User: A tyrosine sits on one helix of this target, near leucines and lysines, with a polar loop farther along the chain. The protein is the flagellar protein FlaF from an unclassified Hyphomicrobiales bacterium, and the binder is a nanobody, numbered sequentially along its chain.

Target: MSYGVSAYSKAKTTAELSPRELEATLLMKGAAKLESVKRDWDVRKGMDDALAYNRKLWTILVTSATDPTNPLPRKAKEDFGKLGVFVLQSLISLAAEPKIEQVNRLIEINATVASGLRN

Starting nanobody: EVQLQASGGGFVQPGGSLRLSCAASGYTSSTYAIGWFRQAPGKEREFVSAIIDIDESYTYYADSVKGRFTISRDNSKNTVYLQMNSLRAEDTATYYCAPPKNLYDYSSASGYSYWGQGTQVTVSS

A model of the two together, with the target as the first chain:
């Protein structure tokens, strides 16, 4: 049993997460991967992995927001779709030209969206 | 337009096993999030199992198949498998795989837009 120090991340690798907990967990993991890259910005260890992870996640999330059968209010779907496009474009830009400020924005976006899902 | 192909169905006796495959067809599909549904004649399409596997796997099962079915993903082949053991007559159905529209409604048929051709599973003595 992995108890105490990293209980959050280890406890969340099981298949028992509710749908809303799952999305929030995946978003926070994306933020954590980006945060880890900042620890040594000259090296940016894990940058490719962090970018690929977030691209895969946000592609799924954007697809949901643009589906007309998605039950969310139309305005919310439109706003989330625009945010998702911004995130995906930012990930492409970061692959070409790393900027720590843009990494910070993506970390905040992931965390903010995840916070809105935890209810 | 169908991006995923379900295959591996067949005829099997009760208690038998089958492994279904859900593979990306064409140039763009990925299997990082996949749901399996099944539909028997005259019945609504019902949830069977789902996997979300971006870098760690999260798996989900309908109560009726827990302990008998196992969903998994092979990243190198971009394929999701549904291993069905201890099959019963009530498992007879056409099985479909599809990517979910979102991660919060993966267990409802309304959470999916695209259904390809299914694969028939028939469990009969």
């Amino acid at each position: 049993m992995s108890y105490g120090v990293s209980a959050y991340s280890k406890a969340k690798t099981t298949a028992e997460l509710s749908p809303r907990e799952l999305e929030a967990t995946l978003l926070m993991k994306g933020a954590a991967k980006l945060e880890s890259v900042k620890r040594d910005w000259d090296v940016r260890k894990g940058m490719d992995d962090a970018l690929a992870y977030n691209r895969k996640l946000w592609t799924i999330l954007v697809t949901s927001a643009t589906d007309p059968t998605n039950p969310l209010p139309r305005k919310a779907k439109e706003d989330f779709g625009k945010l998702g496009v911004f995130v995906l474009q930012s990930l492409i830009s970061l692959a070409a030209e790393p900027k720590i400020e843009q990494v910070n924005r993506l970390i905040e976006i992931n965390a903010t969206v995840a916070s809105g899902l935890r209810n | 337009e169908v991006q995923l192909q379900a295959s591996g169905g067949g005829f099997v006796q009760p208690g038998g096993s089958l492994r279904l495959s859900c593979a990306a067809s064409g140039y763009t599909s990925s299997t990082y999030a996949i749901g399996w549904f099944r539909q028997a004649p005259g019945k609504e399409r019902e949830f069977v199992s789902a996997i979300i596997d971006i870098d760690e796997s999260y798996t989900y099962y309908a109560d009726s198949v827990k302990g008998r079915f196992t969903i998994s993903r092979d990243n190198s082949k971009n394929t999701v498998y549904l291993q069905m053991n201890s099959l019963r007559a009530e498992d007879t159905a056409t099985y479909y795989c599809a990517p979910p529209k979102n991660l919060y409604d993966y267990s409802s048929a309304s959470g999916y837009s695209y259904w390809g051709q299914g694969t028939q599973v028939t469990v009969s003595s």

Expert: The structures and binding outcomes here are all computed, not measured. Each variant is compared with the parent sequence, the best design up to that point.

User: Does Tyr32→Gln + Glu56→Trp + Tyr58→Leu + Thr59→Trp improve or worsen binding? On the target, Tyr32 hydrogen-bonds to Lys56, Glu56 pairs with Lys29, Tyr58 covers Leu17, Leu22 and Leu26, and Thr59 grazes Ala15.

Expert: It is predicted to worsen it. No reliable pose emerges, so no single swap can be blamed.

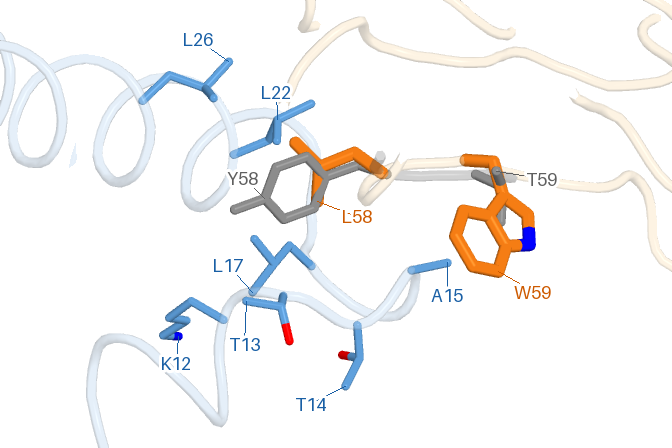
Tyr58→Leu + Thr59→Trp overlaid on the parent's pose near target Ala15, Leu17, Leu22 and Leu26, with old side chains gray, new ones orange and target residues blue. Only one of the repeated predictions is pictured each time, with dashes for its possible hydrogen bonds; the text follows the consensus of the predictions, so the two can differ.

User: Is Tyr104→His an upgrade? This CDR3 tyrosine touches target Pro19 and Pro71 and hydrogen-bonds to Asn70.

Expert: Yes, a predicted upgrade, and the new parent sequence. Histidine lies against target Pro19 and Arg20 and hydrogen-bonds to Glu23, a polar partner that may suit it.

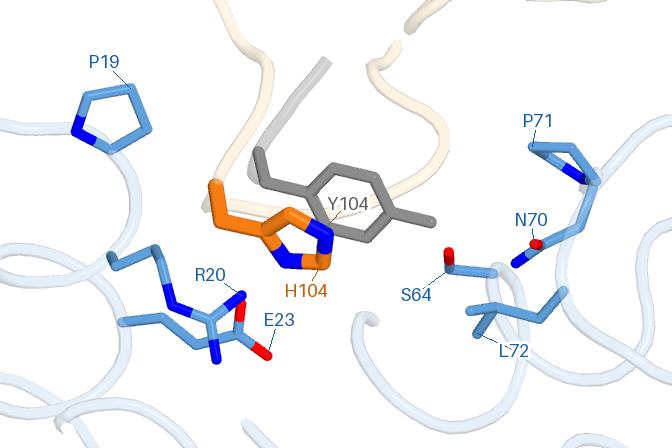
Tyr104→His beside target Pro19, Arg20, Glu23 and Asn70.

User: Could Ser30→Asp + Ser57→Pro + Lys101→Arg + His104→Tyr cost some grip? Neither serine has a steady contact, Lys101 hydrogen-bonds to target Ser64 and Thr69, and His104 has that Glu23 bond.

Expert: No, the modelled grip tightens, and all four are kept. Arg101 forms a salt bridge with target Asp67 and bonds to Thr69. Asp30 and Pro57 make no lasting contact, and the restored Tyr104 only brushes the target. Arginine's reach toward the acidic loop may help, but it isn't isolated.

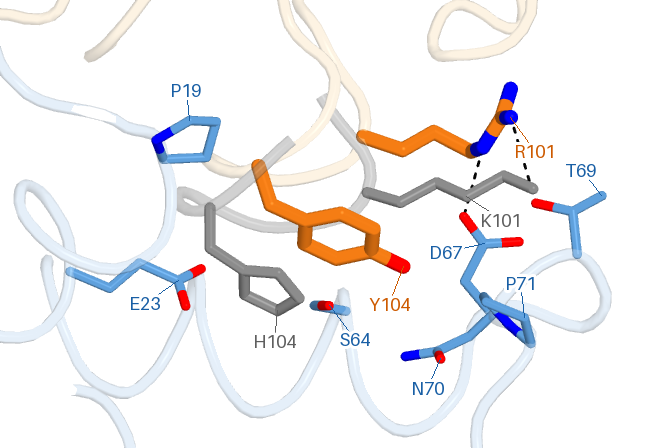
His104→Tyr + Lys101→Arg near target Pro19, Glu23, Asp67 and Thr69.

User: After Tyr58→Ile, how well does it bind? This CDR2 ring rests on target Thr13, Leu17, Leu22 and Leu26.

Expert: Less well, by prediction. Isoleucine only skims target Ala15, Leu22 and Leu26, and the binder's Glu56 loses its salt bridge. This hydrophobic patch seems to need a broader side chain.

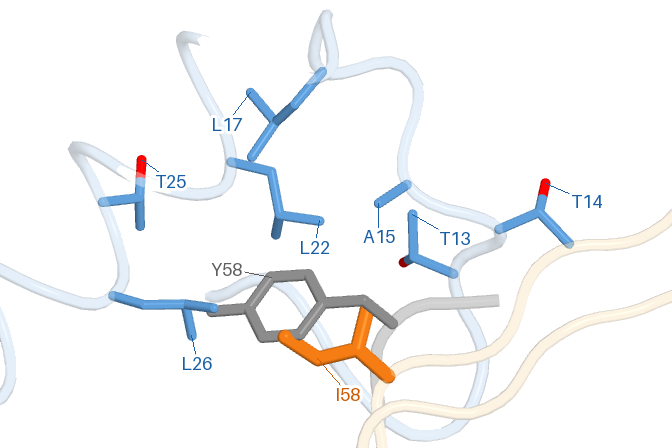
Tyr58→Ile beside target Thr13, Leu17, Leu22 and Leu26.

User: Does Asp55→Phe help or hurt? The CDR2 aspartate forms salt bridges with target Lys29 and Lys33 and touches Tyr53.

Expert: It is predicted to help, and is carried forward. The binder shifts, and Phe55 nestles against target Leu26, Tyr53, Lys56 and Leu57. Covering that largely nonpolar surface probably outweighs the salt bridges, which are often worth little when exposed to water.

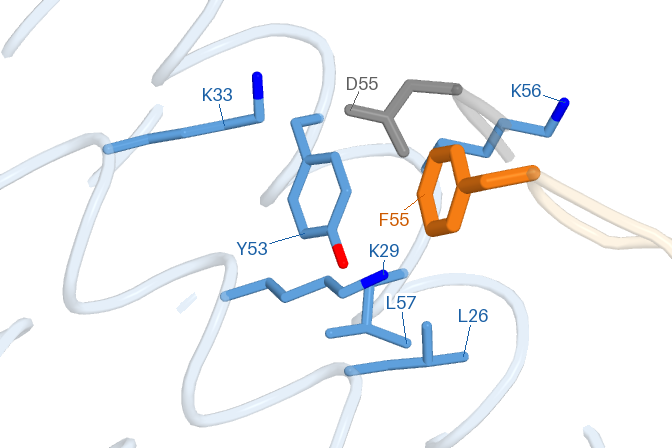
Asp55→Phe among target Leu26, Lys29, Lys33, Tyr53, Lys56 and Leu57.

User: Is Tyr32→Gly + Ile52→Val + Phe55→Met + Asp105→Phe an upgrade? Tyr32 now touches target Ile60, Ile52 touches Leu22, Phe55 covers the Tyr53 patch, and Asp105 grazes Thr69 to Pro71.

Expert: No, it's a large predicted downgrade, without a trustworthy pose. Shrinking or reshaping several packing residues together may be responsible.

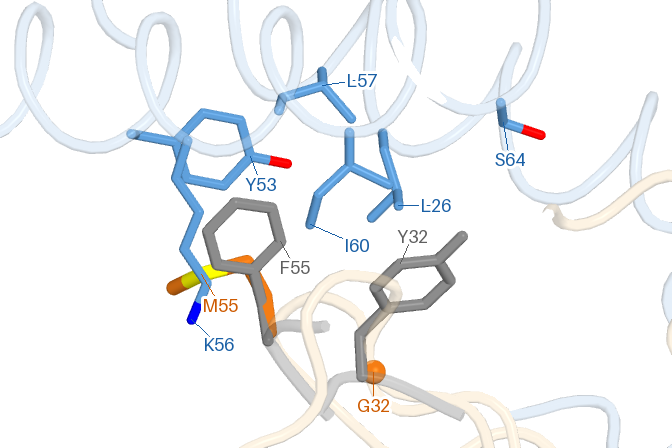
Phe55→Met + Tyr32→Gly overlaid on the parent's pose near target Tyr53, Leu57 and Ile60.

User: Could Asp53→Glu + Asn102→Leu loosen the grip? The binder's Asp53 has no steady contact, while Asn102, in CDR3, touches target Ser64, Asp67 and Asn70 and hydrogen-bonds to Asp67.

Expert: Yes, the modelled grip loosens sharply. Glu53 stays out of contact, while Leu102 moves to target Glu23, Ile60 and Leu61 in a shifted pose. Leaving the polar loop may be the cost, though the swaps are confounded.

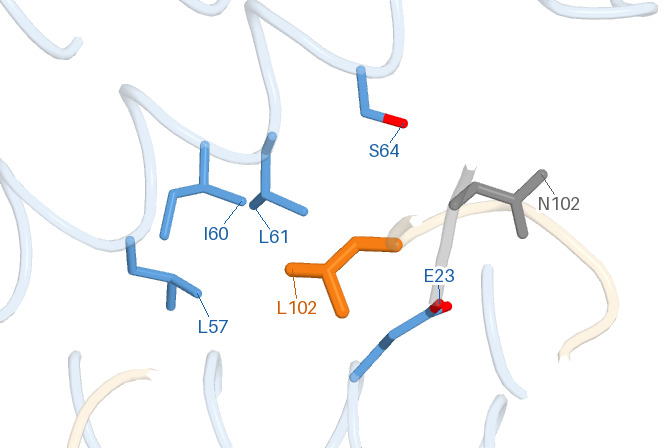
Asn102→Leu near target Glu23, Ile60 and Leu61, with the old binder laid onto the new pose.

User: How does it bind after Ser29→Phe + Asn102→Leu? The binder's Ser29 has no steady contact, and Asn102 sits against the target's Asp67 loop.

Expert: Much less well, the prediction says. Phe29 finds no partner, Leu102 only grazes target Ser64 and Asn70, and the pose shifts. Suspicion falls on the shared leucine.

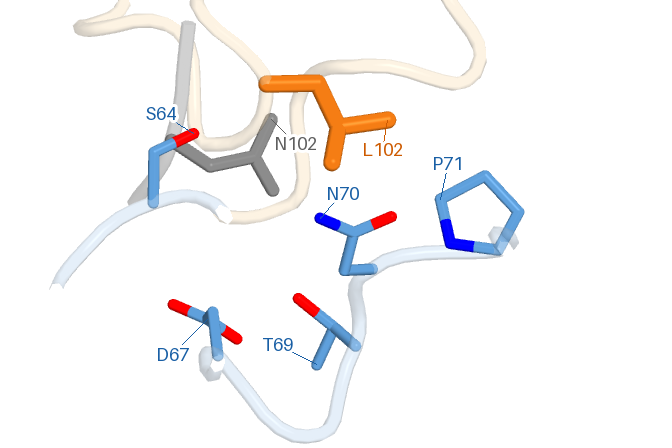
Asn102→Leu beside target Ser64, Asp67 and Asn70.

User: Does Asn102→Leu alone, replacing that same loop contact, improve or worsen binding?

Expert: It is predicted to worsen it greatly, so this swap is enough by itself. Leucine touches target Leu61 and bonds to Ser64 through its backbone as the binder shifts. Its side chain cannot hydrogen-bond, which probably leaves the loop without a suitable partner.

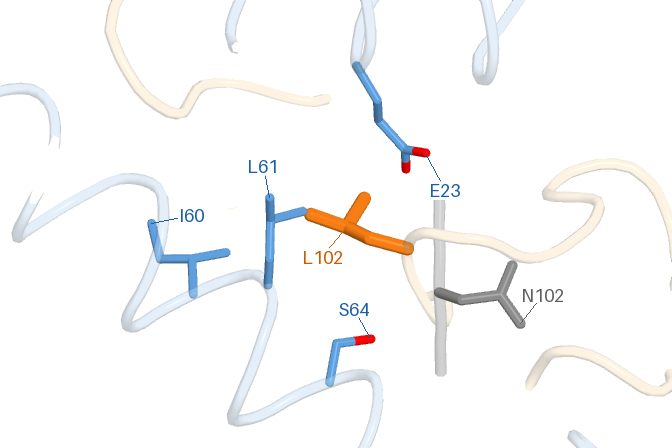
Asn102→Leu near target Leu61 and Ser64, with the old binder laid onto the new pose.

User: Is Tyr32→Phe + Ile52→Val + Phe55→Ile + Tyr58→Phe an upgrade? In order, they touch target Ile60, Leu22, the Tyr53 patch, and Thr13, Leu17 and Leu22.

Expert: No, a large predicted downgrade, with no dependable pose. Each swap keeps a hydrophobic side chain, so shape or the tyrosine hydroxyls may matter, but their effects can't be separated.

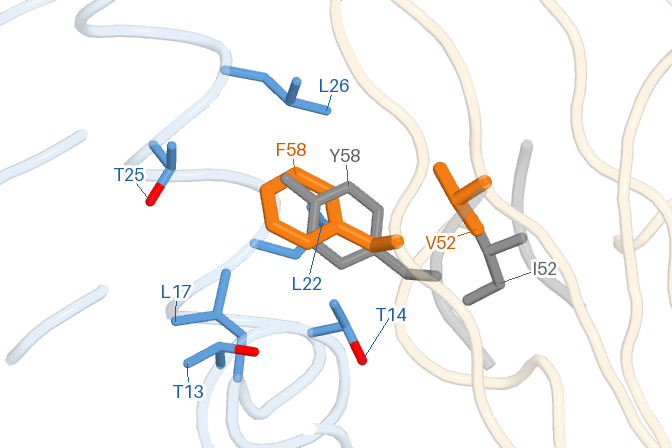
Tyr58→Phe + Ile52→Val near target Thr13, Leu17, Leu22 and Leu26.

User: Could Leu103→Phe + Asp105→Gly cost some grip? Leu103 touches target Glu23, Ile60 and Ser64, with a backbone bond to Ser64, and Asp105 grazes the loop.

Expert: No, the modelled grip stays about the same, and the parent sequence stands. Phe103 keeps the backbone bond and rests on target Leu22 and Glu23, while Gly105 makes no steady contact. There seems to be room for a ring at 103.

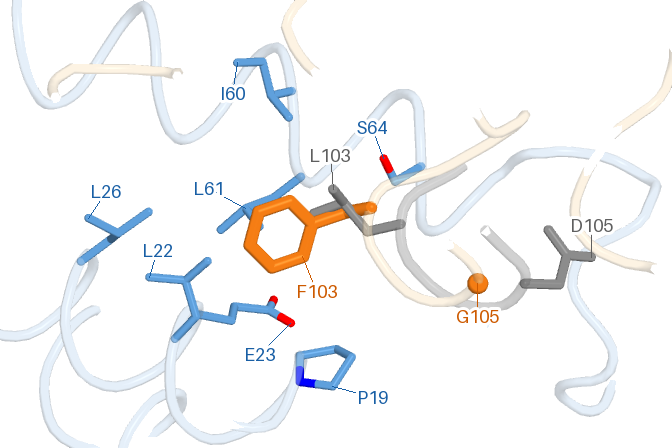
Leu103→Phe + Asp105→Gly near target Leu22, Glu23, Ile60 and Ser64.

User: How well does it bind with only Asp53→Glu, a CDR2 position without steady contacts?

Expert: About as well as before, by prediction, so it isn't adopted. Glutamate keeps the charge and likewise stays clear of the target.

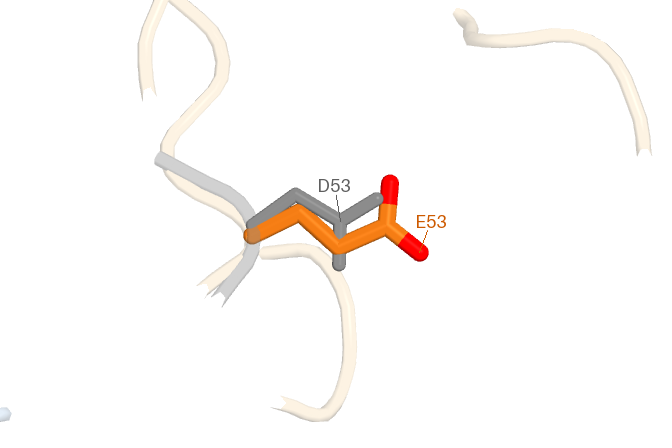
Asp53→Glu, with no target residue close enough to draw.

User: Does Leu103→Val help or hurt? The leucine lies against target Glu23, Ile60 and Ser64.

Expert: It is predicted to hurt badly. Valine scarcely reaches target Ile60 and Ser64, the backbone bond goes, and the binder's Asn102 leaves Asp67 as the pose shifts. Since phenylalanine was tolerated, valine is probably too short, or awkwardly branched near the backbone.

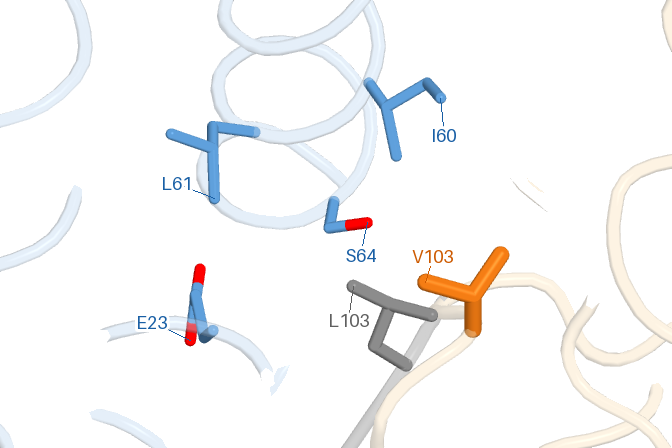
Leu103→Val beside target Glu23, Ile60 and Ser64.

User: Is Asp53→Glu + Pro100→Ala an upgrade? Neither binder residue has a steady contact.

Expert: Yes, a predicted upgrade, and both are kept. Neither new residue engages the target, but the pose shifts: the backbones of Leu103 and Tyr104 bond to target Arg20, while Asn102 gives up Asp67. Glu53 alone was neutral, so removing proline may let CDR3 settle differently, with or without the glutamate's help.

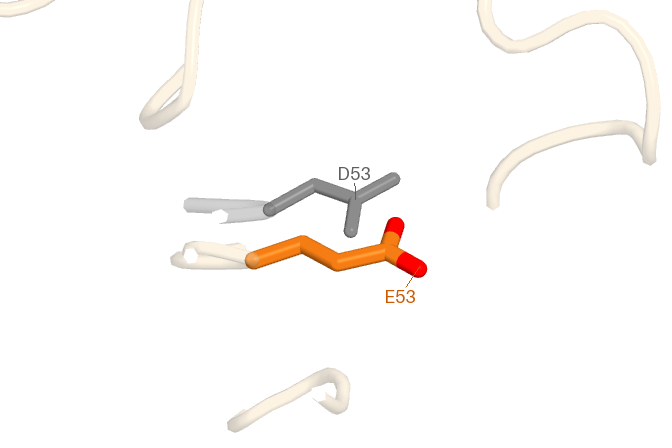
Asp53→Glu, with no target residue within drawing range.

User: Could Asn102→Leu cost grip in this parent sequence? Asparagine now touches target Ser64 and Asn70 and hydrogen-bonds to Thr69.

Expert: Yes, the modelled grip loosens. Leucine makes backbone bonds to target Ser64 and Asn70, but the Thr69 bond goes, and in the shifted pose the binder's Leu103 loses its bond to Arg20. A polar side chain again seems to suit the loop better.

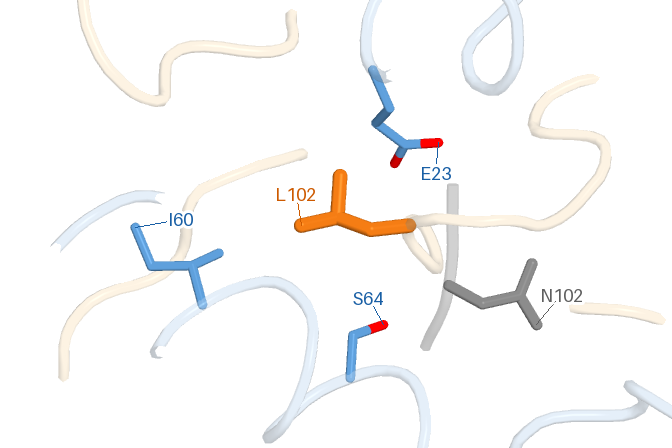
Asn102→Leu near target Glu23, Ile60 and Ser64, with the old binder laid onto the new pose.

User: How does it bind after Phe55→Asp + Asn102→Leu? Phe55 covers target Tyr53, Lys56 and Leu57, and Asn102 bonds to Thr69.

Expert: The prediction is less well. In a shifted pose, Asp55 regains the salt bridges to target Lys29 and Lys33, and Leu102 meets Glu23, Ile60 and Leu61. Those contacts apparently don't repay the lost ring and loop bond.

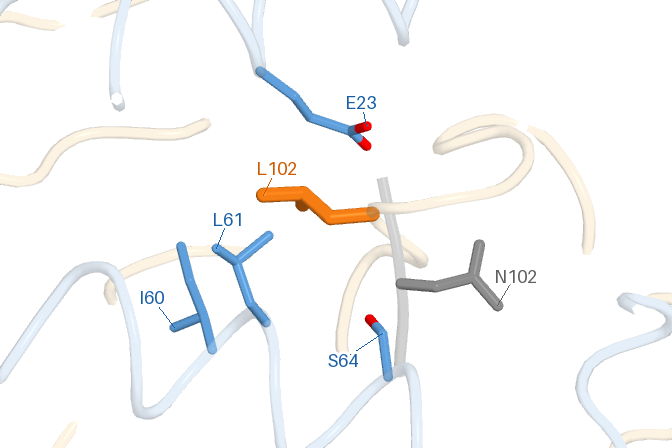
Asn102→Leu near target Glu23, Ile60 and Leu61, with the old binder laid onto the new pose.

User: Does Phe55→Asp alone, on that same Tyr53 patch of the target, improve or worsen binding?

Expert: It is predicted to worsen it greatly. Both salt bridges return, but the pose shifts and the binder's Ile54 loses its backbone bond to target Lys56. The ring's packing seems more valuable than the charge pairs. The contacts don't explain why the drop is smaller alongside Leu102.

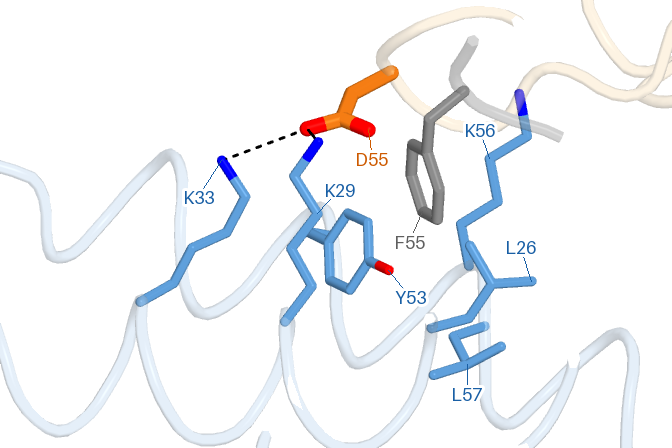
Phe55→Asp among target Lys29, Lys33, Tyr53, Lys56 and Leu57.

User: Is Phe55→Asn an upgrade, replacing the ring on target Tyr53, Lys56 and Leu57?

Expert: No, it's a large predicted downgrade. Asparagine touches only target Tyr53, and the binder shifts. A neutral side chain also fares poorly, suggesting that the trouble is lost hydrophobic bulk more than charge.

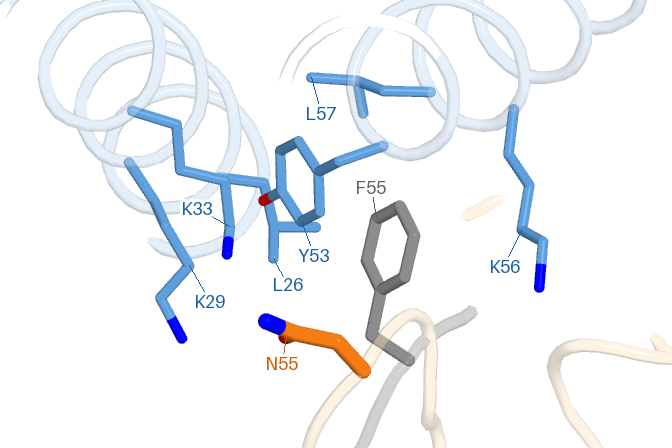
Phe55→Asn beside target Tyr53, Lys56 and Leu57.

User: Which design comes out best, and what does this target want?

Expert: The best carries Ser30→Asp + Asp53→Glu + Asp55→Phe + Ser57→Pro + Pro100→Ala + Lys101→Arg. It is predicted to bind far better than the start, with a confidently modelled interface.

Final nanobody: EVQLQASGGGFVQPGGSLRLSCAASGYTSDTYAIGWFRQAPGKEREFVSAIIEIFEPYTYYADSVKGRFTISRDNSKNTVYLQMNSLRAEDTATYYCAPARNLYDYSSASGYSYWGQGTQVTVSS

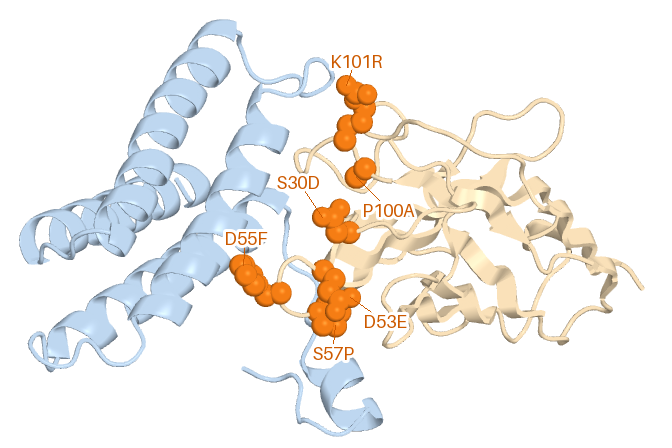
The final complex, with the target pale blue, the binder pale orange and side chains that differ from the start as orange spheres.

The predictions favor broad hydrophobic side chains from CDR2: Phe55 on target Tyr53, Lys56 and Leu57, and Tyr58 on Leu17 and Leu22. The binder's Tyr32, Ile52 and Ile54 add packing, though none was changed alone.

For CDR3, they favor polar partners along the target's loop, with Arg101 at Asp67 and Asn102 at Thr69 and Asn70. Position 103 suits leucine and appears to tolerate phenylalanine. Position 104 takes a ring, tyrosine or histidine, and alanine at 100 may help the CDR3 backbone reach target Arg20.

They argue against small polar residues at 55, even with salt bridges on offer, and against isoleucine at 58, leucine at 102, valine at 103, or changing several packing residues at once.